# Nanobody variants against a Streptomyces carrier domain-containing protein

The starting design is a 122-residue nanobody that sits against the helices and loops of a carrier domain-containing protein from Streptomyces.

Target sequence: MTFVPELEAPPMTVAEMTEVWTSAFGTAHLGAHDDFFDCGGHSLTAARISQQIEVLTGVRLPALAVFDNPTPAGLTQVVNRTLQHTAGRS

Starting nanobody: EVQLVESGGGVVQPGGSLRLSCAASGFTISKHITYWYRQAAGIERELIASIAAMGYIRYADSVKGRFTISRDNSENTMYLQMNSLRAEDTGLYYCVKLTYSDNLYEEDIDVWGQGTLVTVSS

Modelled complex:
Amino acid sequence: MTFVPELEAPPMTVAEMTEVWTSAFGTAHLGAHDDFFDCGGHSLTAARISQQIEVLTGVRLPALAVFDNPTPAGLTQVVNRTLQHTAGRS
Amino acid sequence: EVQLVESGGGVVQPGGSLRLSCAASGFTISKHITYWYRQAAGIERELIASIAAMGYIRYADSVKGRFTISRDNSENTMYLQMNSLRAEDTGLYYCVKLTYSDNLYEEDIDVWGQGTLVTVSS
Repeated sequence: MTFVPELEAPPMTVAEMTEVWTSAFGTAHLGAHDDFFDCGGHSLTAARISQQIEVLTGVRLPALAVFDNPTPAGLTQVVNRTLQHTAGRS
Repeated sequence: EVQLVESGGGVVQPGGSLRLSCAASGFTISKHITYWYRQAAGIERELIASIAAMGYIRYADSVKGRFTISRDNSENTMYLQMNSLRAEDTGLYYCVKLTYSDNLYEEDIDVWGQGTLVTVSS
């Protein structure tokens, strides 16, 4: 039996993550380095972001991950590292 | 009403192949993550594959390299191509959609299909 690797998923872009955040905050213009808490983020905002990430990518993040990585650019790196780890599993 | 209907199960010899279908209605399959689960008699359900809205795919180690998940967005249908089938692949196969509440305090509810039976026997 030959191992057939899973197709590599394309990385999630910071632009895609910024759109997730824009939707969760309800229409603010957000930049890739805008801080979650400075934009008025709270637990419901983090849950919305986490839910949409799971829908889009299959990566399940706790709300704490949003708090620990409080910019679109930072959270994108966490998601993409998780996607790389999952794609590398046999 | 959100519904998932599995089909394509049947009886096959070890080493054979089957293709399962999951026809979705009441939602757009390409905008949601959907899963394949299976359940053998007396065993807890096992998550075996998923395909996310952006097309990211995951497999359980037990099926990786043998099973391929896909979807046809124009038919609103997800598929599971099962190759090199083994006796341990016997079970009921379900497709599942997650439903998320906008209210943090409301419980999320998964929608499950009725299942399609796969029997691998000589």

Numbering is sequential along each chain and follows no antibody scheme. In the binder's CDR2, A53 and M54 form backbone hydrogen bonds with target V55 and L56, while Y56 rests against target A9, T57 and L83. CDR1 lays I33 on target V55, and Y35 in CDR1 and Y100 in CDR3 both hydrogen-bond to target E54.

All structures and binding outcomes here are computed, and none has been measured. Each variant is compared with the baseline, the best design so far, which is initially the starting nanobody.

## I to T at position 57

If we make this mutation, do we lose affinity? Yes, predicted affinity falls. Binder I57 in CDR2 has no steady contact with the target, and the threonine variant cannot be placed reliably, so the contacts leave the loss unexplained.

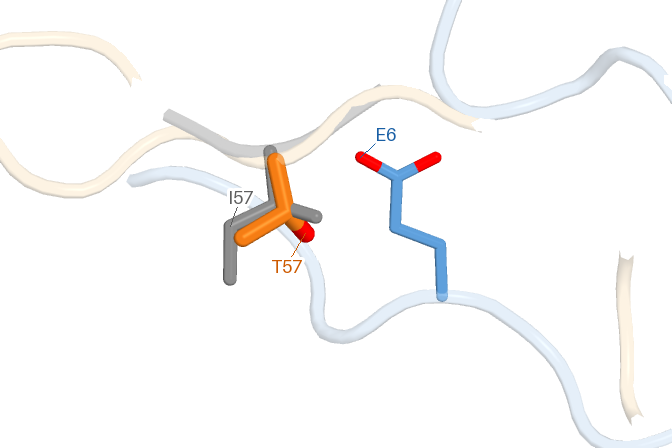
I to T at position 57, overlaid on the baseline pose near target E6, with the old side chain gray, the new one orange and the target blue. Dashes in these pictures mark polar contacts in a single prediction; the text counts only contacts that most of the models share.

## A to G at position 52

Is binding enhanced by glycine here? No, predicted binding is diminished. Binder A52 rests its methyl group on target T57, whereas the variant has no dependable pose. Glycine may both remove that packing and loosen CDR2.

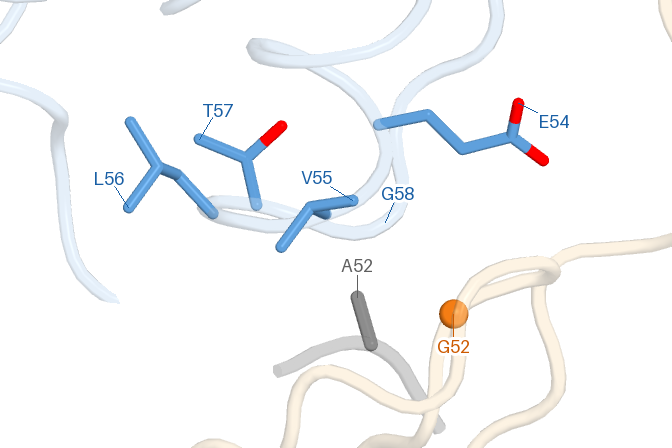
A to G at position 52, beside target E54 through G58.

## M to G at position 54

Does this variant gain or lose affinity? It is predicted to lose it. Binder M54 meets target L56 through both side chain and backbone, and with glycine the pose is uncertain. A backbone bond remains chemically possible, so lost packing or added flexibility is the likelier cause.

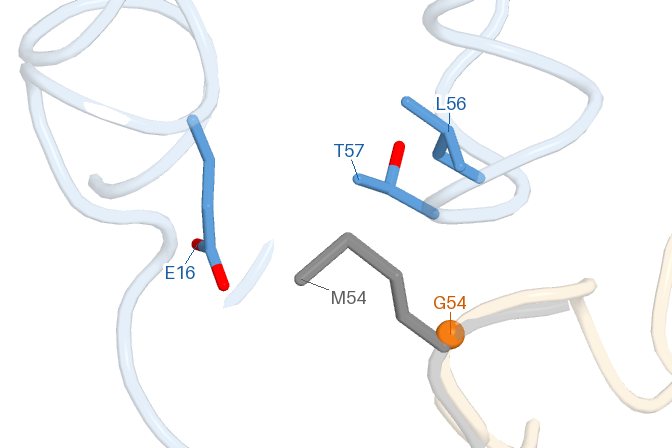
M to G at position 54, overlaid on the baseline pose near target E16, L56 and T57.

## Y to Q at position 100 and L to Y at position 104

Say we put both into CDR3: gain, loss, or no real change? A predicted loss. Binder Y100 lies against target Q51 and V55 and bonds to E54, while binder L104 grazes target S43, L44 and A47. The variant yields no reliable pose, and neither mutation can be blamed alone.

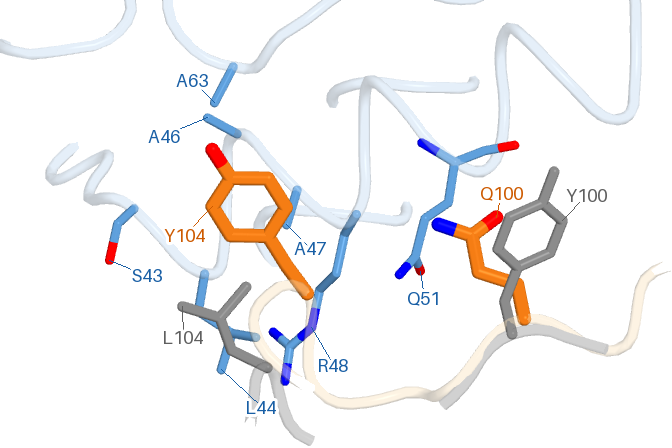
Y to Q at position 100 and L to Y at position 104, overlaid on the baseline pose near target L44, A47 and Q51.

## L to I at position 104

Which way, if any, does binding move? Downward: modeled binding deteriorates. The binder's leucine only brushes target S43, L44 and A47, yet its isomer leaves the pose unresolved. Branching nearer the backbone might disturb CDR3, but such light contacts explain little.

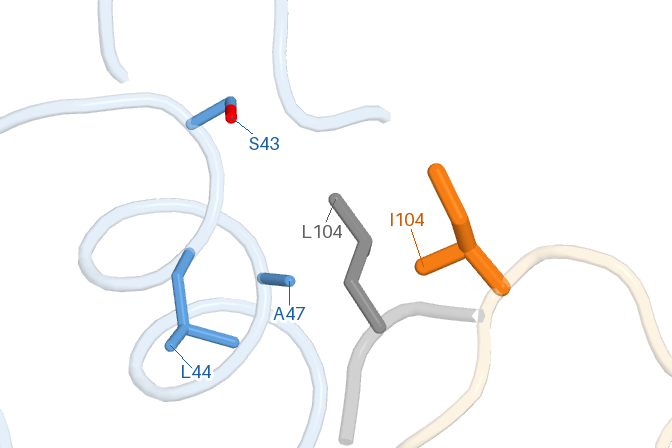
L to I at position 104, overlaid on the baseline pose near target S43, L44 and A47.

## R to N at position 58

If we make this change, do we lose affinity? No, we are predicted to gain it, and N58 enters the baseline. Binder R58 leans on target T86, while asparagine hardly reaches it and the pose shifts. Shedding a long, charged side chain may let the nanobody settle more favorably.

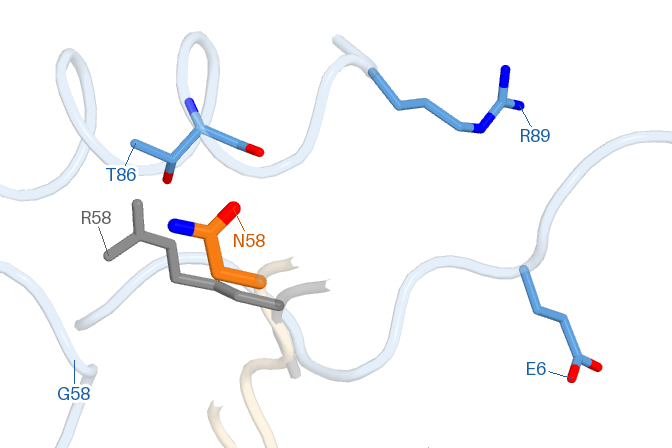
R to N at position 58, near target T86 and R89.

## I to L at position 33 and I to T at position 57

Is binding enhanced by this pair? Yes, predicted binding is enhanced, and both are carried forward. Binder L33 keeps isoleucine's packing against target E54 and V55 and adds G58. Binder position 57 has no steady contact before or after. The pose shifts, and binder Y35 loses its hydrogen bond to target E54.

Leucine's shape may fit this helix end better, but neither mutation is isolated on this baseline. Threonine's earlier loss comes from a design that still has R58.

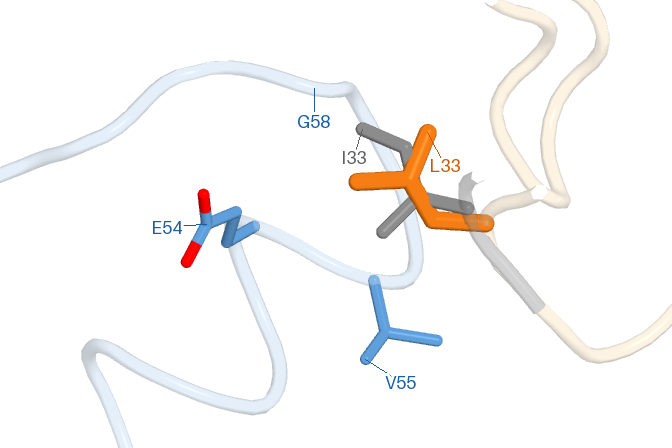
I to L at position 33, beside target E54, V55 and G58.

## M to L at position 54

Does the leucine variant gain or lose affinity? It gains predicted affinity and becomes the baseline. Binder L54 preserves the packing and backbone bond with target L56 and also reaches E16. Together with glycine's result, this suggests that the site rewards nonpolar bulk, which leucine supplies with less flexibility than methionine.

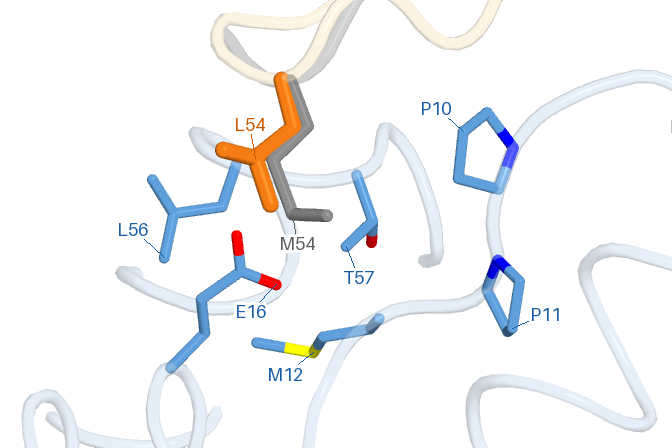
M to L at position 54, near target M12, E16 and L56.

## L to N at position 33 and L to D at position 104

Say we engineer both into the binder: gain, loss, or no real change? A large predicted loss. In the baseline, binder L33 covers target E54, V55 and G58, and the backbone of binder L104 bonds to target Q51. The variant cannot be positioned with confidence. Polar groups may be poor substitutes for leucine beside nonpolar surfaces such as target V55, though each mutation's share is unknown.

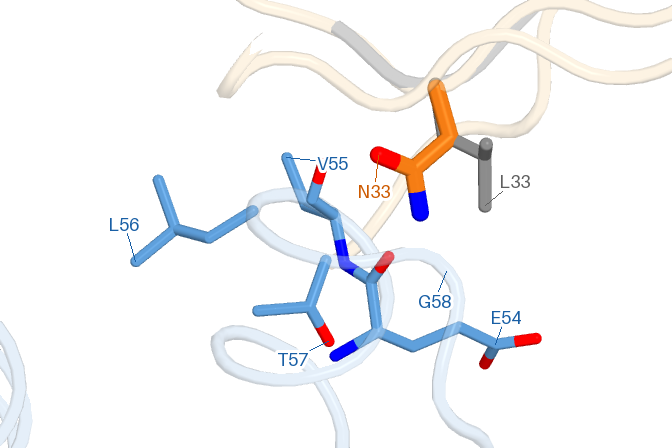
L to N at position 33, overlaid on the baseline pose beside target E54 through G58.

## A to S at position 52

In which direction does serine move binding? In neither: computed binding is about the same, and alanine stays. Binder S52 still rests on target T57 and adds a hydrogen bond to the backbone of target L56. That bond may only repay the cost of taking the hydroxyl out of water.

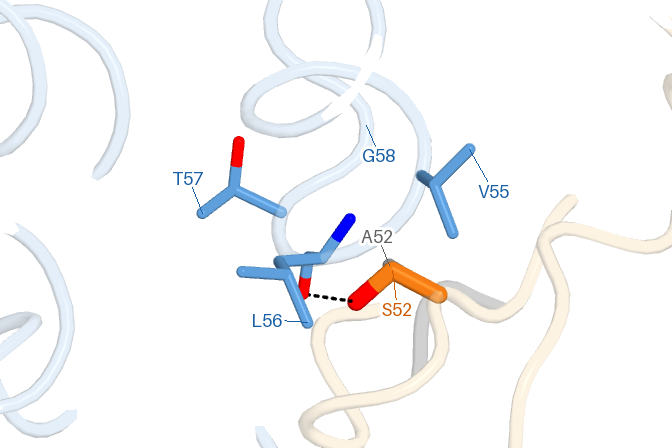
A to S at position 52, beside target V55 through G58.

## Y to D at position 105

If we place aspartate here, do we lose affinity? No, predicted affinity is roughly kept, and the baseline stands. Binder Y105 bonds to target S43 and lies against L44, while aspartate makes no lasting contact. The tyrosine's interactions therefore seem to contribute little.

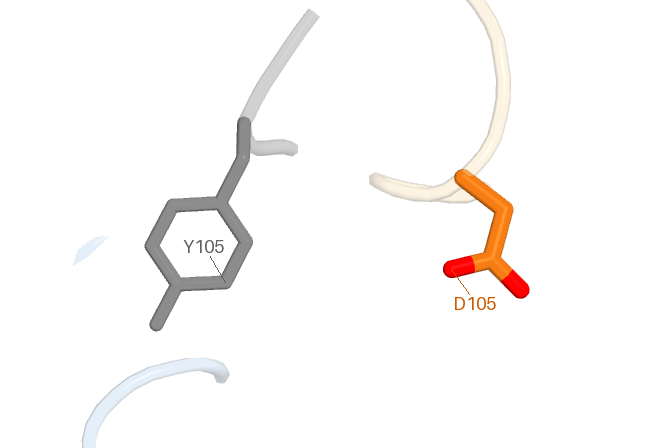
Y to D at position 105, with the old binder overlaid on the new pose and no target residue close enough to draw.

## Y to R at position 56 and L to P at position 104

Is binding enhanced by these mutations together? No, predicted binding is greatly diminished. Binder Y56 packs against target A9, P10, T57 and L83 and bonds to the backbone of P10 and M12, whereas arginine engages only L83. At binder position 104, proline trades a backbone bond with target Q51 for packing against L44.

The pose shifts, and binder L33 leaves target G58. Losing the aromatic ring and stiffening CDR3 could both contribute.

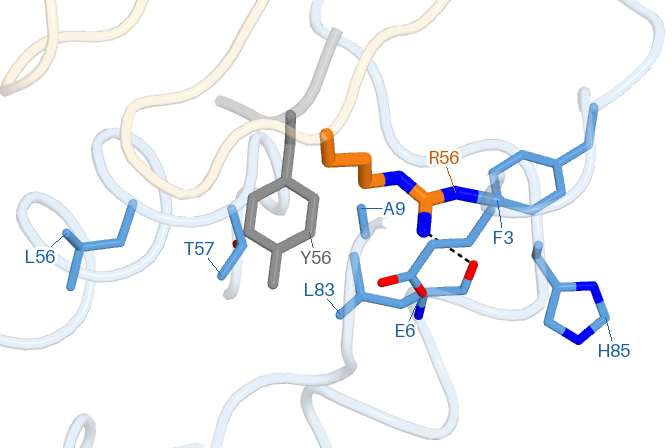
Y to R at position 56, near target A9, T57 and L83.

## Y to M at position 105

Does the methionine variant gain or lose affinity? Neither: expected affinity is essentially unchanged, and tyrosine remains. Like aspartate, methionine gives up the contacts with target S43 and L44. Similar results from charged and nonpolar replacements suggest that this binder position is peripheral.

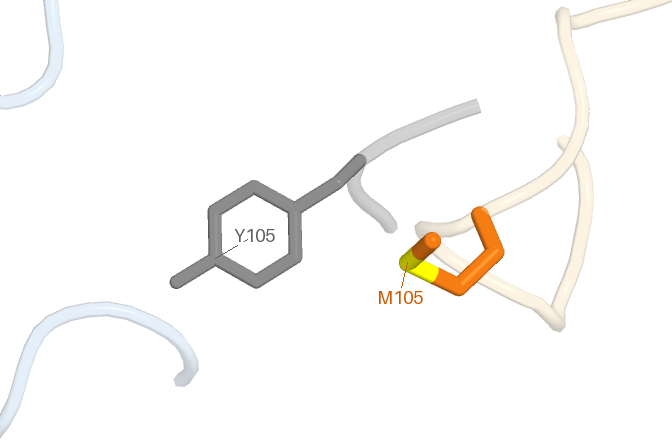
Y to M at position 105, with the old binder overlaid on the new pose and no target residue within drawing range.

## Y to T at position 100

Say we introduce threonine: gain, loss, or no real change? A modeled loss. Both binder residues touch target Q51, but only tyrosine hydrogen-bonds to target E54. Threonine also has a hydroxyl, but its side chain is probably too short to span the gap.

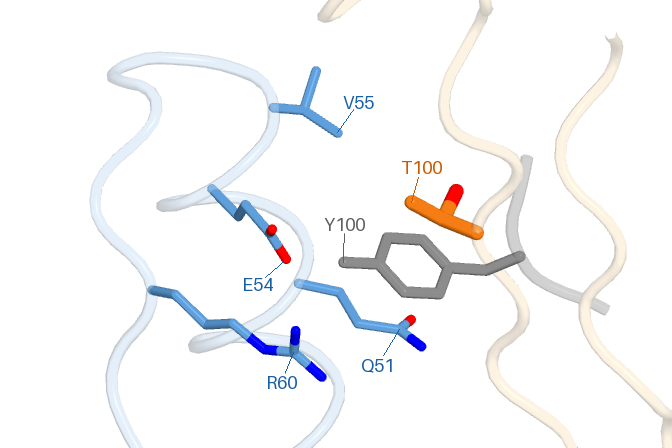
Y to T at position 100, near target Q51, E54 and V55.

## A to L at position 53

Which way does binding go with leucine here? Sharply downward, by prediction. Binder L53 keeps alanine's backbone bond to target V55 and its packing against V55 and L56, so the contacts do not explain the drop. Extra bulk may cause strain where the backbones approach closely.

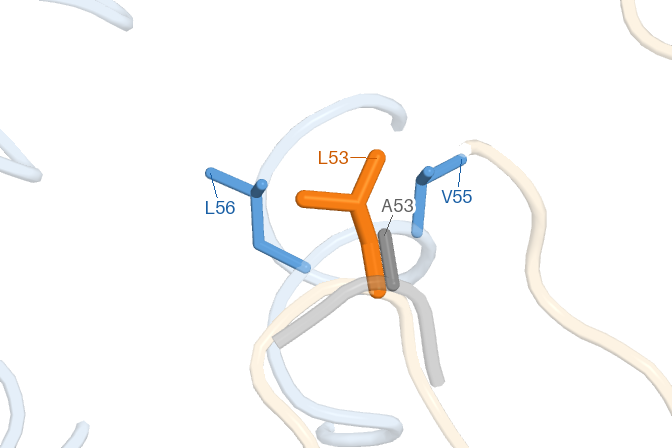
A to L at position 53, beside target V55 and L56.

## Y to A at position 56

If we substitute alanine, do we lose affinity? Yes, predicted affinity falls steeply. Binder A56 merely grazes target A9 and T57, without tyrosine's broad packing or its bonds to the backbone of target P10 and M12. The pose shifts, and binder L33 loses target G58, suggesting that the tyrosine helps hold the whole nanobody in place.

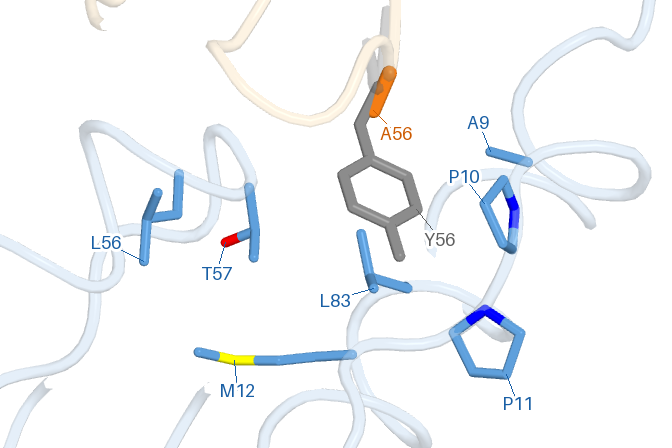
Y to A at position 56, near target A9 through M12, T57 and L83.

## L to K at position 98

Is binding enhanced by lysine here? Yes, computed binding is enhanced, and K98 joins the baseline. Binder L98 in CDR3 rests against target E54, which lysine only skims, so packing does not explain the gain. Attraction between lysine's positive charge and the glutamate is plausible, although no salt bridge is seen.

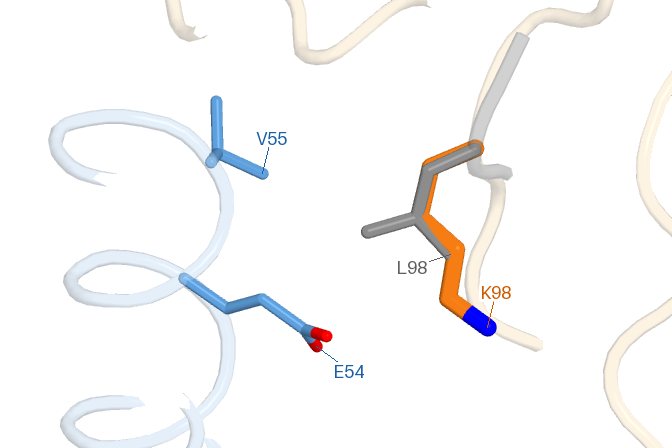
L to K at position 98, near target E54 and V55.

## Y to R at position 56

Does arginine on its own gain or lose affinity? It loses predicted affinity, so tyrosine is kept. In a shifted pose, binder R56 lies against target L83 and bonds to its backbone and to T86, but gives up target A9, P10, M12 and T57. The new bonds apparently cannot replace a flat ring bridging these segments. The loss is milder than with the added proline, though the baselines differ.

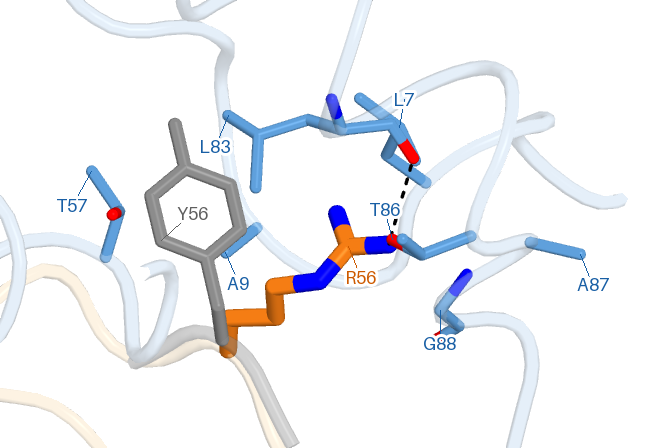
Y to R at position 56, near target A9, T57, L83 and T86.

## The best design and what the target favors

The best design carries I to L at position 33, M to L at position 54, I to T at position 57, R to N at position 58 and L to K at position 98. Its predicted binding is far better than that of the start, and its interface is modeled with confidence.

Final nanobody: EVQLVESGGGVVQPGGSLRLSCAASGFTISKHLTYWYRQAAGIERELIASIAALGYTNYADSVKGRFTISRDNSENTMYLQMNSLRAEDTGLYYCVKKTYSDNLYEEDIDVWGQGTLVTVSS

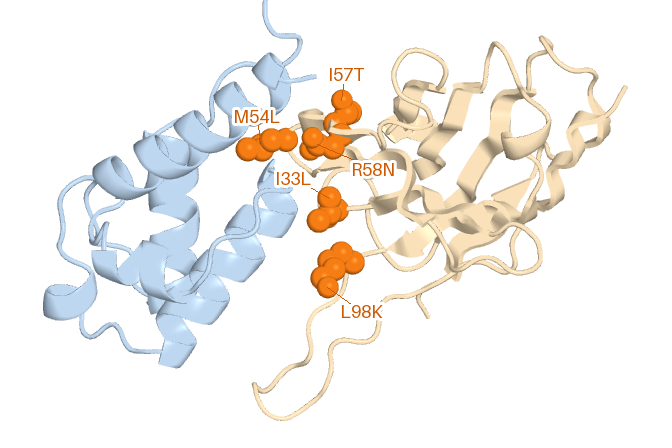
The final complex, with the target pale blue, the binder pale orange and side chains that differ from the start as orange spheres.

The predictions favor a binder that grips target E54 through G58 with backbone hydrogen bonds and closely fitted side chains. In CDR2, that means alanine or serine at 52, alanine at 53 and leucine at 54, with tyrosine at 56 reaching the target's A9 to M12 loop. Asparagine is preferred to arginine at binder position 58, and leucine at 33 is favored in company with threonine at 57. Near target E54, the predictions favor a long hydrogen-bonding tyrosine at binder position 100 and a positive lysine at 98.

Binder position 105 appears tolerant, while leucine is the safest choice at 104, although most alternatives there come paired with another mutation. The predictions argue against glycine at binder positions 52 and 54, leucine's bulk at 53, polar replacements at 33 and 104 together, and giving up the tyrosine at 56 or 100.